# Mutating a nanobody against a TfoX N-terminal domain-containing protein

The target was a TfoX N-terminal domain-containing protein from Nitrosomonadales.

Target sequence: MSSTHNEFVDYVVGLMADWAAVSARRMFGGYGLYREGLMFALVADDELFFKTDAGNVTHFERAGSRPFVYQSQTRTVQMSYWSAPESSLESPAEMSAWCQSAYGAALRALAAKAGKPAKGKHK

Starting nanobody, numbered sequentially rather than by an antibody scheme: QWQLVESGGGLVQAGGSLRLSCTASGFDISNVRLGWYRQTAGNEREWVAFIGPRGFTLYADSVKGRFTISRDNAKNTVYLQMNSLKPEDTAVYYCAARHRNETGRSWGQGTPVTVSS

The predicted pose of the binder on its target:
């Protein structure tokens, strides 16, 4: 009987536990990873990807990461997620730092959608 | 052309051992994450183990303590030592390489393992 969760996903979520309680939700082609209901990462084809934006993507580029590309039967879509650096899988401290970077991007996206400026805009 | 070729599969009695090998050609495995997967008929491929370029290893819970993944970069080869085999380990075993600068993975053709009771 197959599991509803992938064992690689279980490992990744376990490694993230020092940073936050993370839940995984099955999605087409993989899993979304959520903190407090906000998606900050995904797993596709047993590879971890973190959410990026203009504020953090250069850090991923310097680490040698590549963007996530979703392929459907009709098109290829590049999403704002970039592959996790290999070192993040080896260390809870490194995993936590990259998770915080991705979660920051997710929070910025959420703030922009809500129509409110980030708290730092008043400075 | 990038290729991975598995060997070492076969028929073994429960409790026995096998060592699978996977040799890469067309690329150097030194900076590559390597893995083993297995597949039974009608099911998706199931991850078994990973080994990183610096040697960290990670195992599925179903094989922890029984299987050991290792690499020999000089021979461009990754291994899976499978001990204390159980009938539920019966599958076709595939090795895979995750290339750092490429989308997707390179796969071998698979090597069948049958564990009889």
């Amino acid at each position: 009987m197959s599991s509803t969760h992938n064992e690689f996903v279980d490992y990744v979520v376990g490694l993230m536990a020092d940073w936050a309680a993370v839940s995984a939700r099955r999605m087409f082609g993989g899993y979304g990873l959520y903190r407090e209901g906000l998606m900050f990462a995904l797993v596709a084809d047993d590879e971890l990807f973190f959410k990026t934006d203009a504020g953090n993507v250069t850090h991923f580029e310097r680490a040698g990461s590549r963007p996530f590309v979703y392929q459907s039967q009709t098109r290829t879509v590049q999403m704002s997620y970039w592959s996790a650096p290999e070192s993040s899988l080896e260390s809870p401290a490194e995993m936590s730092a990259w998770c915080q970077s991705a979660y920051g991007a997710a929070l910025r996206a959420l703030a922009a959608k809500a129509g409110k400026p980030a708290k730092g805009k008043h400075k | 052309q990038w290729q991975l070729v598995e060997s070492g599969g076969g028929l073994v009695q429960a409790g026995g051992s096998l060592r699978l090998s996977c040799t890469a050609s067309g690329f150097d495995i030194s900076n590559v994450r390597l893995g083993w997967y297995r597949q039974t008929a009608g099911n998706e491929r199931e991850w078994v183990a990973f080994i990183g370029p610096r040697g960290f290893t990670l195992y599925a819970d179903s094989v922890k303590g029984r299987f050991t993944i290792s690499r020999d970069n000089a021979k461009n080869t990754v291994y899976l030592q499978m001990n204390s085999l159980k009938p539920e380990d019966t599958a076709v075993y595939y090795c895979a390489a995750r290339h750092r600068n490429e989308t997707g993975r390179s796969w071998g053709q698979g090597t069948p393992v049958t564990v009889s009771s």

All structures and binding effects here were computed, not measured, and may be mistaken.

## Design 1

G52D+R100L changed the binder's G52 in CDR2, which had no consistent target contact, and R100 in CDR3, which grazed target G64 and R66. Predicted affinity fell sharply from that of the starting design, which remained the running best. The nanobody could not be placed reliably, so there were no new contacts to interpret. An added carboxylate may have been unwelcome against this acidic site.

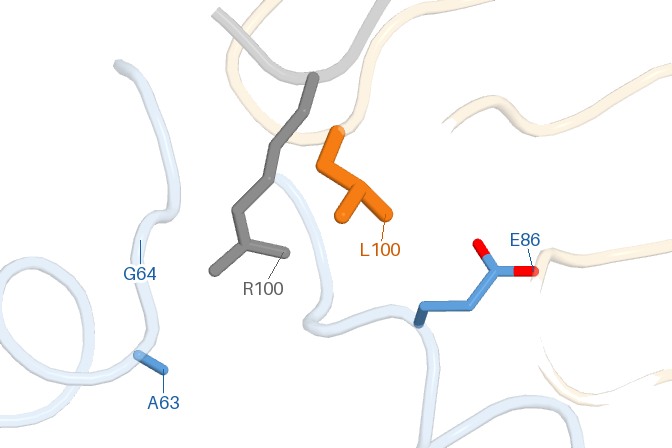
R100L overlaid on the earlier pose near target A63, G64 and E86, with the old side chain gray, the new one orange and target residues blue. In every panel, a dashed line is a polar contact in that particular model; the text counts only contacts that most of the models share.

## Design 2

R33G+F50N replaced the binder's R33 in CDR1, which hydrogen-bonded to the backbone of target D46 and lay against E86, and its F50 in CDR2, which rested on target F8. The calculation strongly disfavored the pair and gave no dependable binding geometry. Losing a positive charge, an aromatic contact or both could have been responsible.

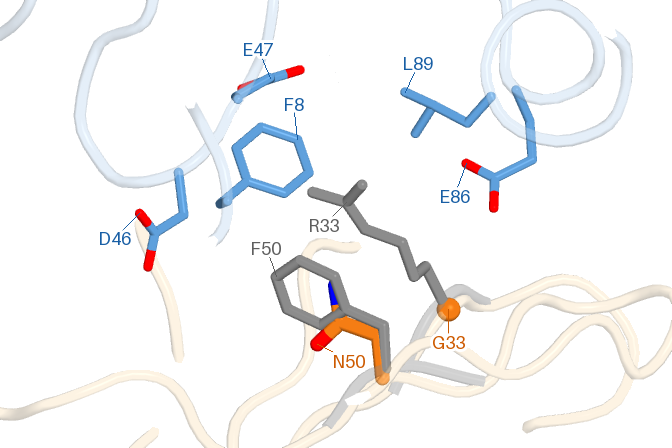
R33G+F50N superimposed on the earlier pose, with target F8, D46, E47, E86 and L89.

## Design 3

Before R54D+R98L, the binder's R54 in CDR2 only brushed target E90. Its R98 in CDR3 formed a salt bridge with target E47 and a hydrogen bond to the D45 backbone, although it sat near the like-charged R66. The variant was predicted to bind far worse, and its position was uncertain. Removing two arginines while adding an aspartate probably spoiled the charge match.

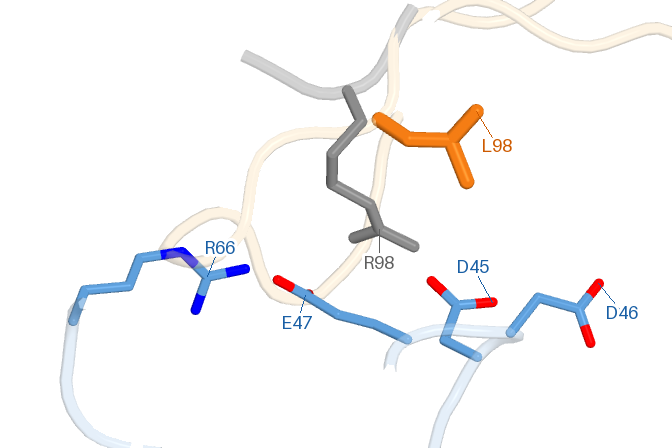
R98L laid onto the earlier pose beside target D45, D46, E47 and R66.

## Design 4

R33N+G52D altered the binder arginine that contacted target D46 and E86, along with the glycine that had no regular partner. Predicted affinity dropped steeply, and no credible complex emerged. Both mutations made the binder more negative, a plausible liability here, but their effects could not be separated.

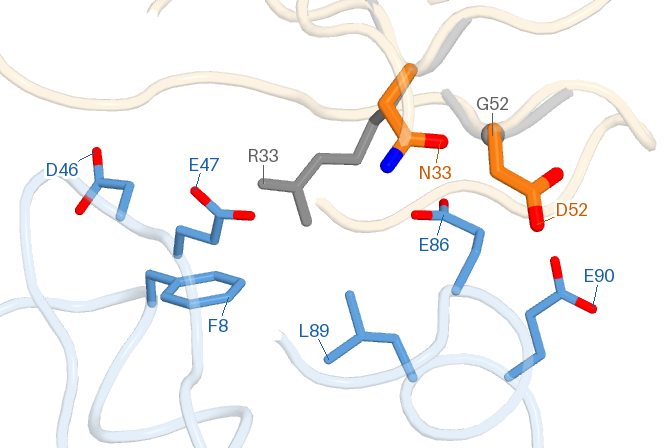
R33N+G52D on the earlier pose, with target residues including D46, E86 and E90.

## Design 5

L58I+E102L changed the binder's L58 in CDR2, nestled against target F8 and Y11, and its E102 in CDR3, whose backbone hydrogen-bonded to target R66. The pair was favored by the calculation and became the running best.

I58 kept both aromatic neighbors, while L102 hardly reached target R66. The backbone of binder S62 gained a hydrogen bond to target E7, but binder Y37 lost its packing on target D46, and binder R105 its hydrogen bond to target D45. These contacts did not clearly explain the gain. Shedding a negative charge or fitting the branched isoleucine more snugly may have helped.

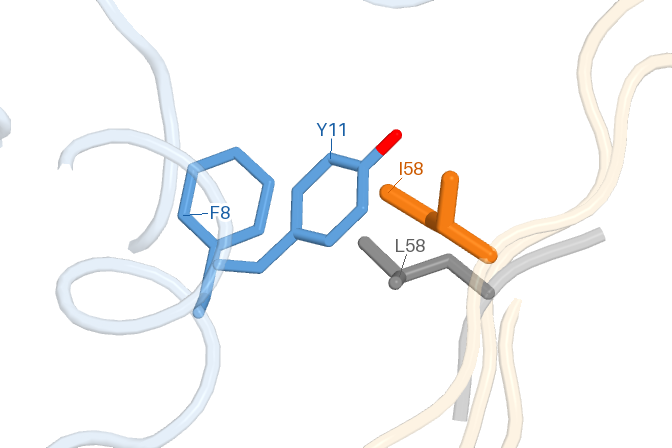
L58I beside target F8 and Y11.

## Design 6

G52D alone replaced a binder glycine that now lightly touched target E86. This variant was predicted to bind much worse and could not be docked with confidence. The aspartate was therefore enough to cause a large loss, probably through repulsion from target E86 and E90, and it may have contributed in designs 1 and 4.

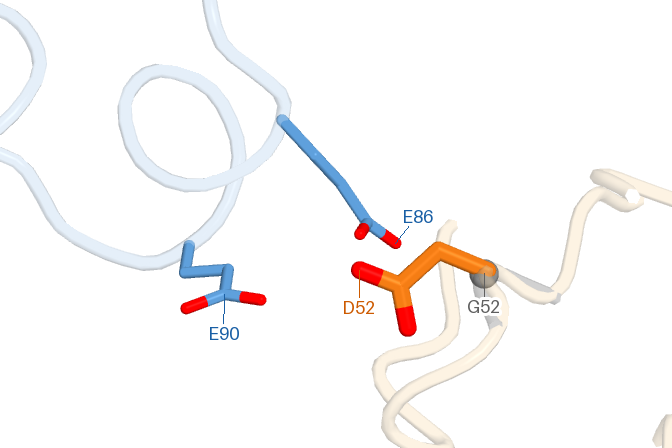
G52D overlaid on the earlier pose near target E86 and E90.

## Design 7

P53R+R100Q exchanged the binder's P53 in CDR2, which sat against target E86, and its R100, which skimmed target R66. Predicted affinity rose, and both mutations entered the running best.

R53 hydrogen-bonded through its backbone to target E86, while Q100 stayed at the fringe, near target G64 and R66. Binder Y37 regained its packing on target D46, and the binder's L102 backbone bonded to target R66. Position 53 seemed the likelier source of the gain, though it was not isolated: arginine offers both a backbone NH and a positive charge that proline lacks.

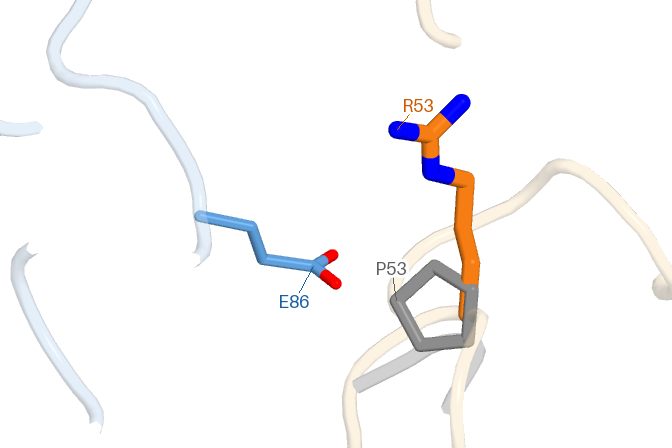
P53R next to target E86.

## Design 8

F56K+T103P altered the binder's F56 in CDR2, which leaned on target L89 and E90, and its T103 in CDR3, in marginal contact with target D45 and R66. Predicted affinity was essentially unchanged, and neither mutation was kept.

K56 contacted target E90 but not L89, P103 grazed target R66, and binder I58 lost touch with target F8. A positive charge near the glutamate may have offset the lost hydrophobic packing.

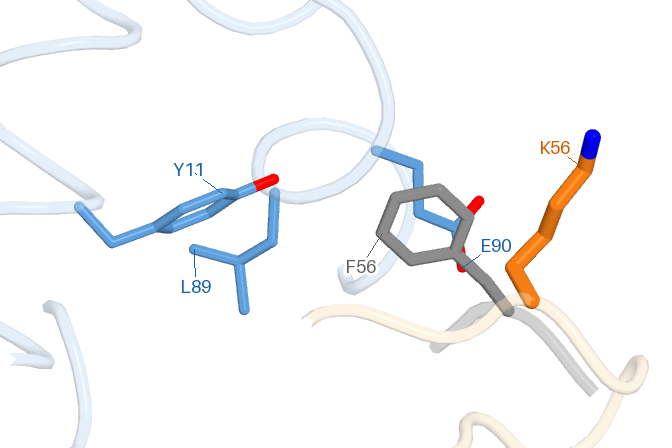
F56K with target Y11, L89 and E90.

## Design 9

R33K+R105Y replaced two binder arginines: R33, bonded to the backbone of target D46, and R105 in CDR3, which packed and formed a salt bridge with target D45. The calculation showed no real preference, so the running best stood.

K33 lost the hydrogen bond and only brushed target E86. Y105 lay against target D45 and hydrogen-bonded to its backbone. Unless the mutations offset each other, this suggested that charge mattered more than the particular bond at 33, and that a large polar side chain could serve at 105.

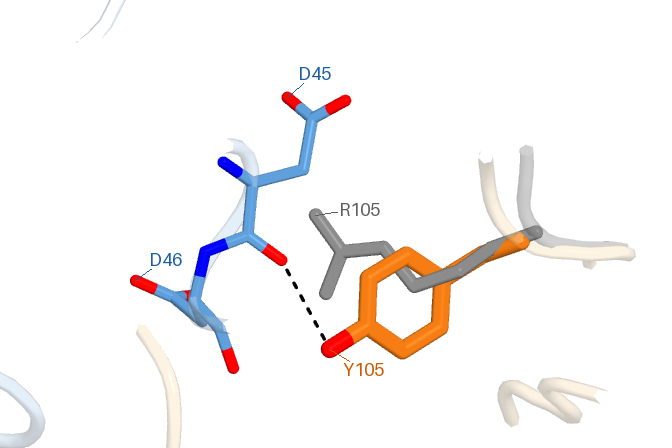
R105Y beside target D45 and D46.

## Design 10

T103P by itself changed the binder threonine at the edge of target D45 and R66. The variant was predicted to bind about as well and was not carried forward. P103 made only glancing contact with target R66, consistent with a peripheral role. Together with design 8, this implied that F56K was also roughly neutral.

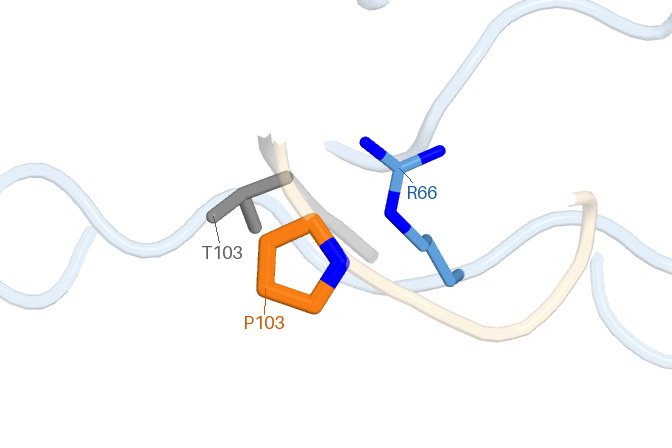
T103P near target R66.

## Design 11

R33Y+R53Y put tyrosines in place of the binder arginines hydrogen-bonded to target D46 and E86, respectively. The combination was heavily disfavored by the calculation, with no trustworthy arrangement of the chains. Two lost positive charges offered a likely reason, although the rings may also have fitted poorly.

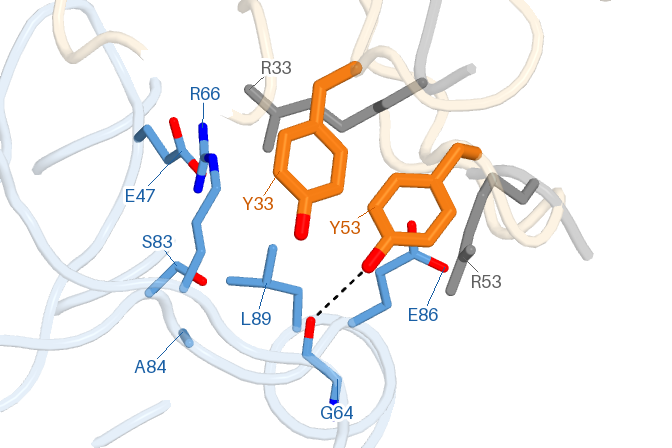
R33Y+R53Y with target residues including E47, R66, E86 and L89.

## Design 12

R53N+F56W changed the binder's R53, whose backbone bonded to target E86, and its F56, which lay on target L89 and E90. Predicted affinity fell far below that of the running best.

N53 scarcely met target E86, and binder S62 lost its bond to target E7. W56 packed against target E86, L89 and E90 and hydrogen-bonded to E86. These added contacts may have been too little to compensate for the missing charge at 53, or the larger ring may itself have shifted the binder.

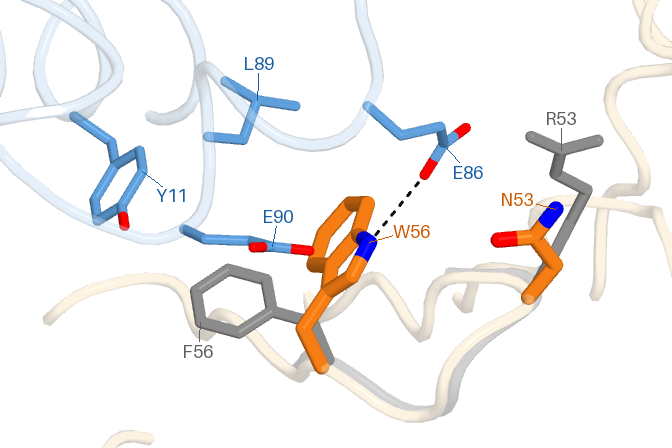
R53N+F56W among target Y11, E86, L89 and E90.

## Design 13

F56Y+R98E altered the binder phenylalanine resting on target L89 and E90 and the arginine that now formed salt bridges with target D45 and E47. The variant was predicted to bind far worse, and its placement was unreliable. Reversing a charge beside two carboxylates was a more plausible cause than adding a hydroxyl, though neither mutation was tested alone.

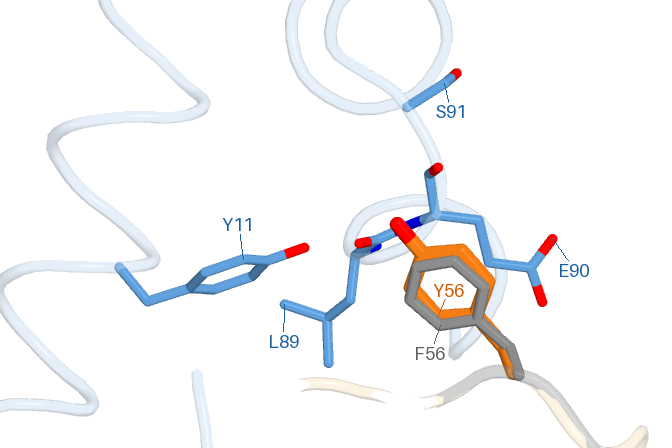
F56Y superimposed on the earlier pose, with target Y11, L89, E90 and S91.

## Design 14

R53H replaced only the binder arginine whose backbone bonded to target E86. Predicted affinity fell. H53 still made a hydrogen bond to that glutamate, while binder L102 lost its backbone bond to target R66. Histidine is shorter and mostly neutral, so arginine's charge or reach probably mattered beyond hydrogen bonding alone.

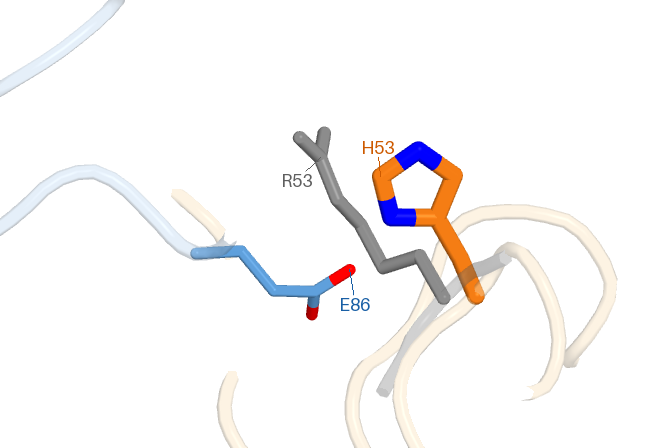
R53H next to target E86.

## Design 15

D28T+N31D changed two binder CDR1 residues that had no persistent contact with the target. Predicted binding stayed about level, and the running best was retained. Neither new residue engaged the target. Moving a negative charge between positions outside the interface apparently mattered little.

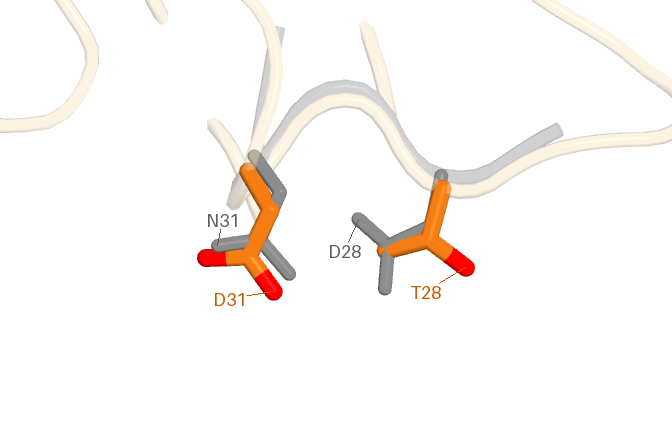
D28T+N31D, with no target residue near enough to draw.

## Design 16

F56K+R105V replaced the binder ring that lay on target L89 and E90 and the arginine paired with target D45. The calculation disfavored this variant.

K56 touched only target E90, and V105 had no stable partner. Binder I58 again lost target F8, while binder Q100 gained a hydrogen bond to the backbone of target A63. Since F56K had been tolerated in design 8, the likelier cost was valine's failure to engage target D45 as arginine and tyrosine had.

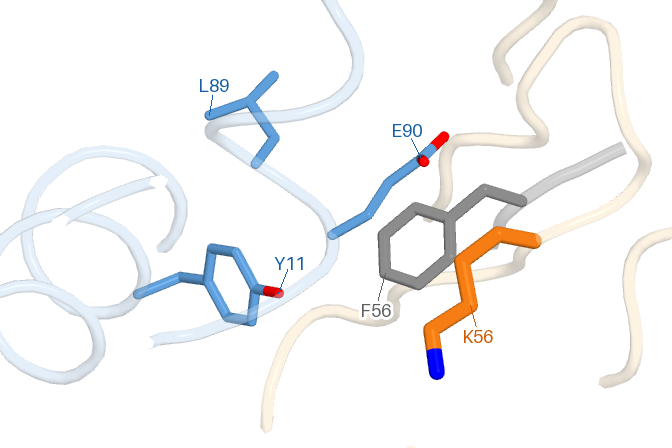
F56K beside target Y11, L89 and E90.

## Design 17

L102Y changed the binder leucine whose backbone hydrogen-bonded to target R66. Predicted affinity hardly moved, and the mutation was not adopted. Y102 merely grazed target R66, while binder R53 and F56 gained packing on target E86. As in design 5, the backbone bond at 102 appeared dispensable.

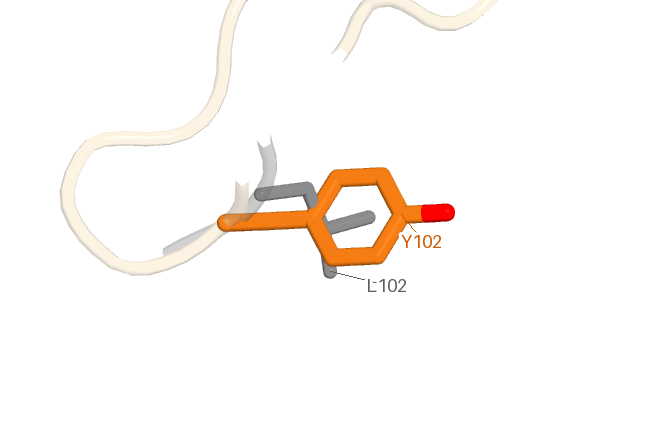
L102Y, with no target residue within drawing distance.

## Design 18

G52L replaced the binder glycine that made only faint contact with target E86. The variant was predicted to bind better and became the running best.

L52 packed against target E86, L89 and E90. Binder R53 also settled against target E86, while binder F56 gave up target L89. Leucine probably filled space that glycine had left empty, which suggested that aspartate had been disfavored here for its charge rather than its size.

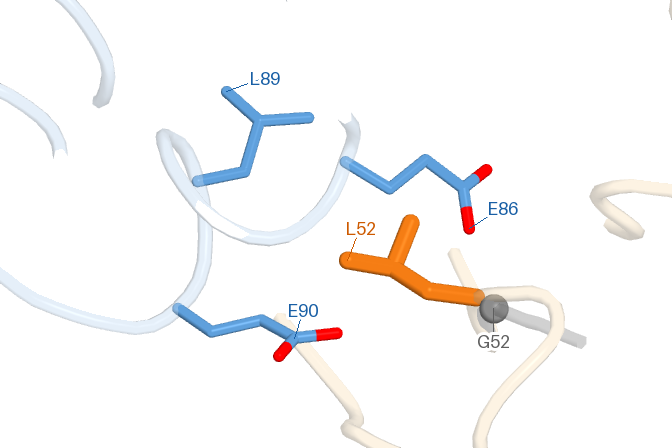
G52L with target E86, L89 and E90.

## The resulting nanobody

Design 18 was the best overall. It carried G52L+P53R+L58I+R100Q+E102L, had a confidently modelled interface and was predicted to bind far better than the start.

Final sequence: QWQLVESGGGLVQAGGSLRLSCTASGFDISNVRLGWYRQTAGNEREWVAFILRRGFTIYADSVKGRFTISRDNAKNTVYLQMNSLKPEDTAVYYCAARHQNLTGRSWGQGTPVTVSS

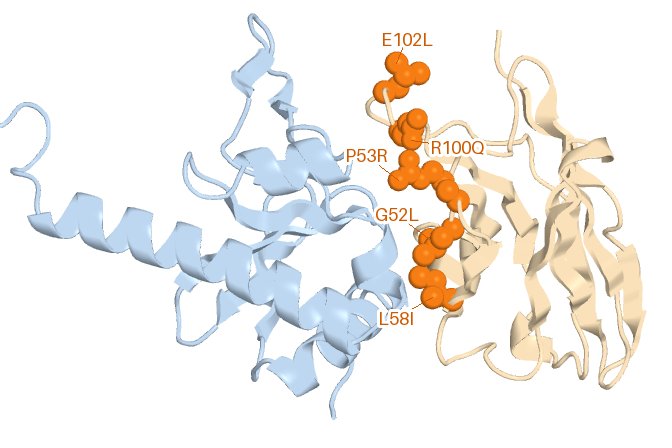
The whole final complex, with the target pale blue, the binder pale orange and side chains that differ from the start as orange spheres.

## What the target wanted from a binder

The predictions favored positive side chains facing the target's acidic patches. Binder R53 and R54 formed salt bridges with E86 and E90 on a target helix, while binder R33, R98 and R105 engaged target D45, D46 and E47. Lysine at 33 and tyrosine at 105 were tolerated together. Location seemed to matter, since the peripheral binder R100 was lost in an improved design.

The calculation also favored hydrophobic packing, most clearly leucine at binder position 52 against target E86, L89 and E90. Binder W47, F50 and I58 covered the target's F8 and Y11 patch, with framework Y37 meeting target D46 and framework A60, D61 and S62 meeting target E7. The framework positions were never varied. Binder positions 56, 102 and 103 accepted lysine, tyrosine and proline, respectively, without predicted gain.

The clearest binder substitutions to avoid were aspartate at 52 and histidine at 53, each disfavored alone. Paired mutations also argued against uncharged residues at 33 or 53, leucine or glutamate at 98, and valine at 105.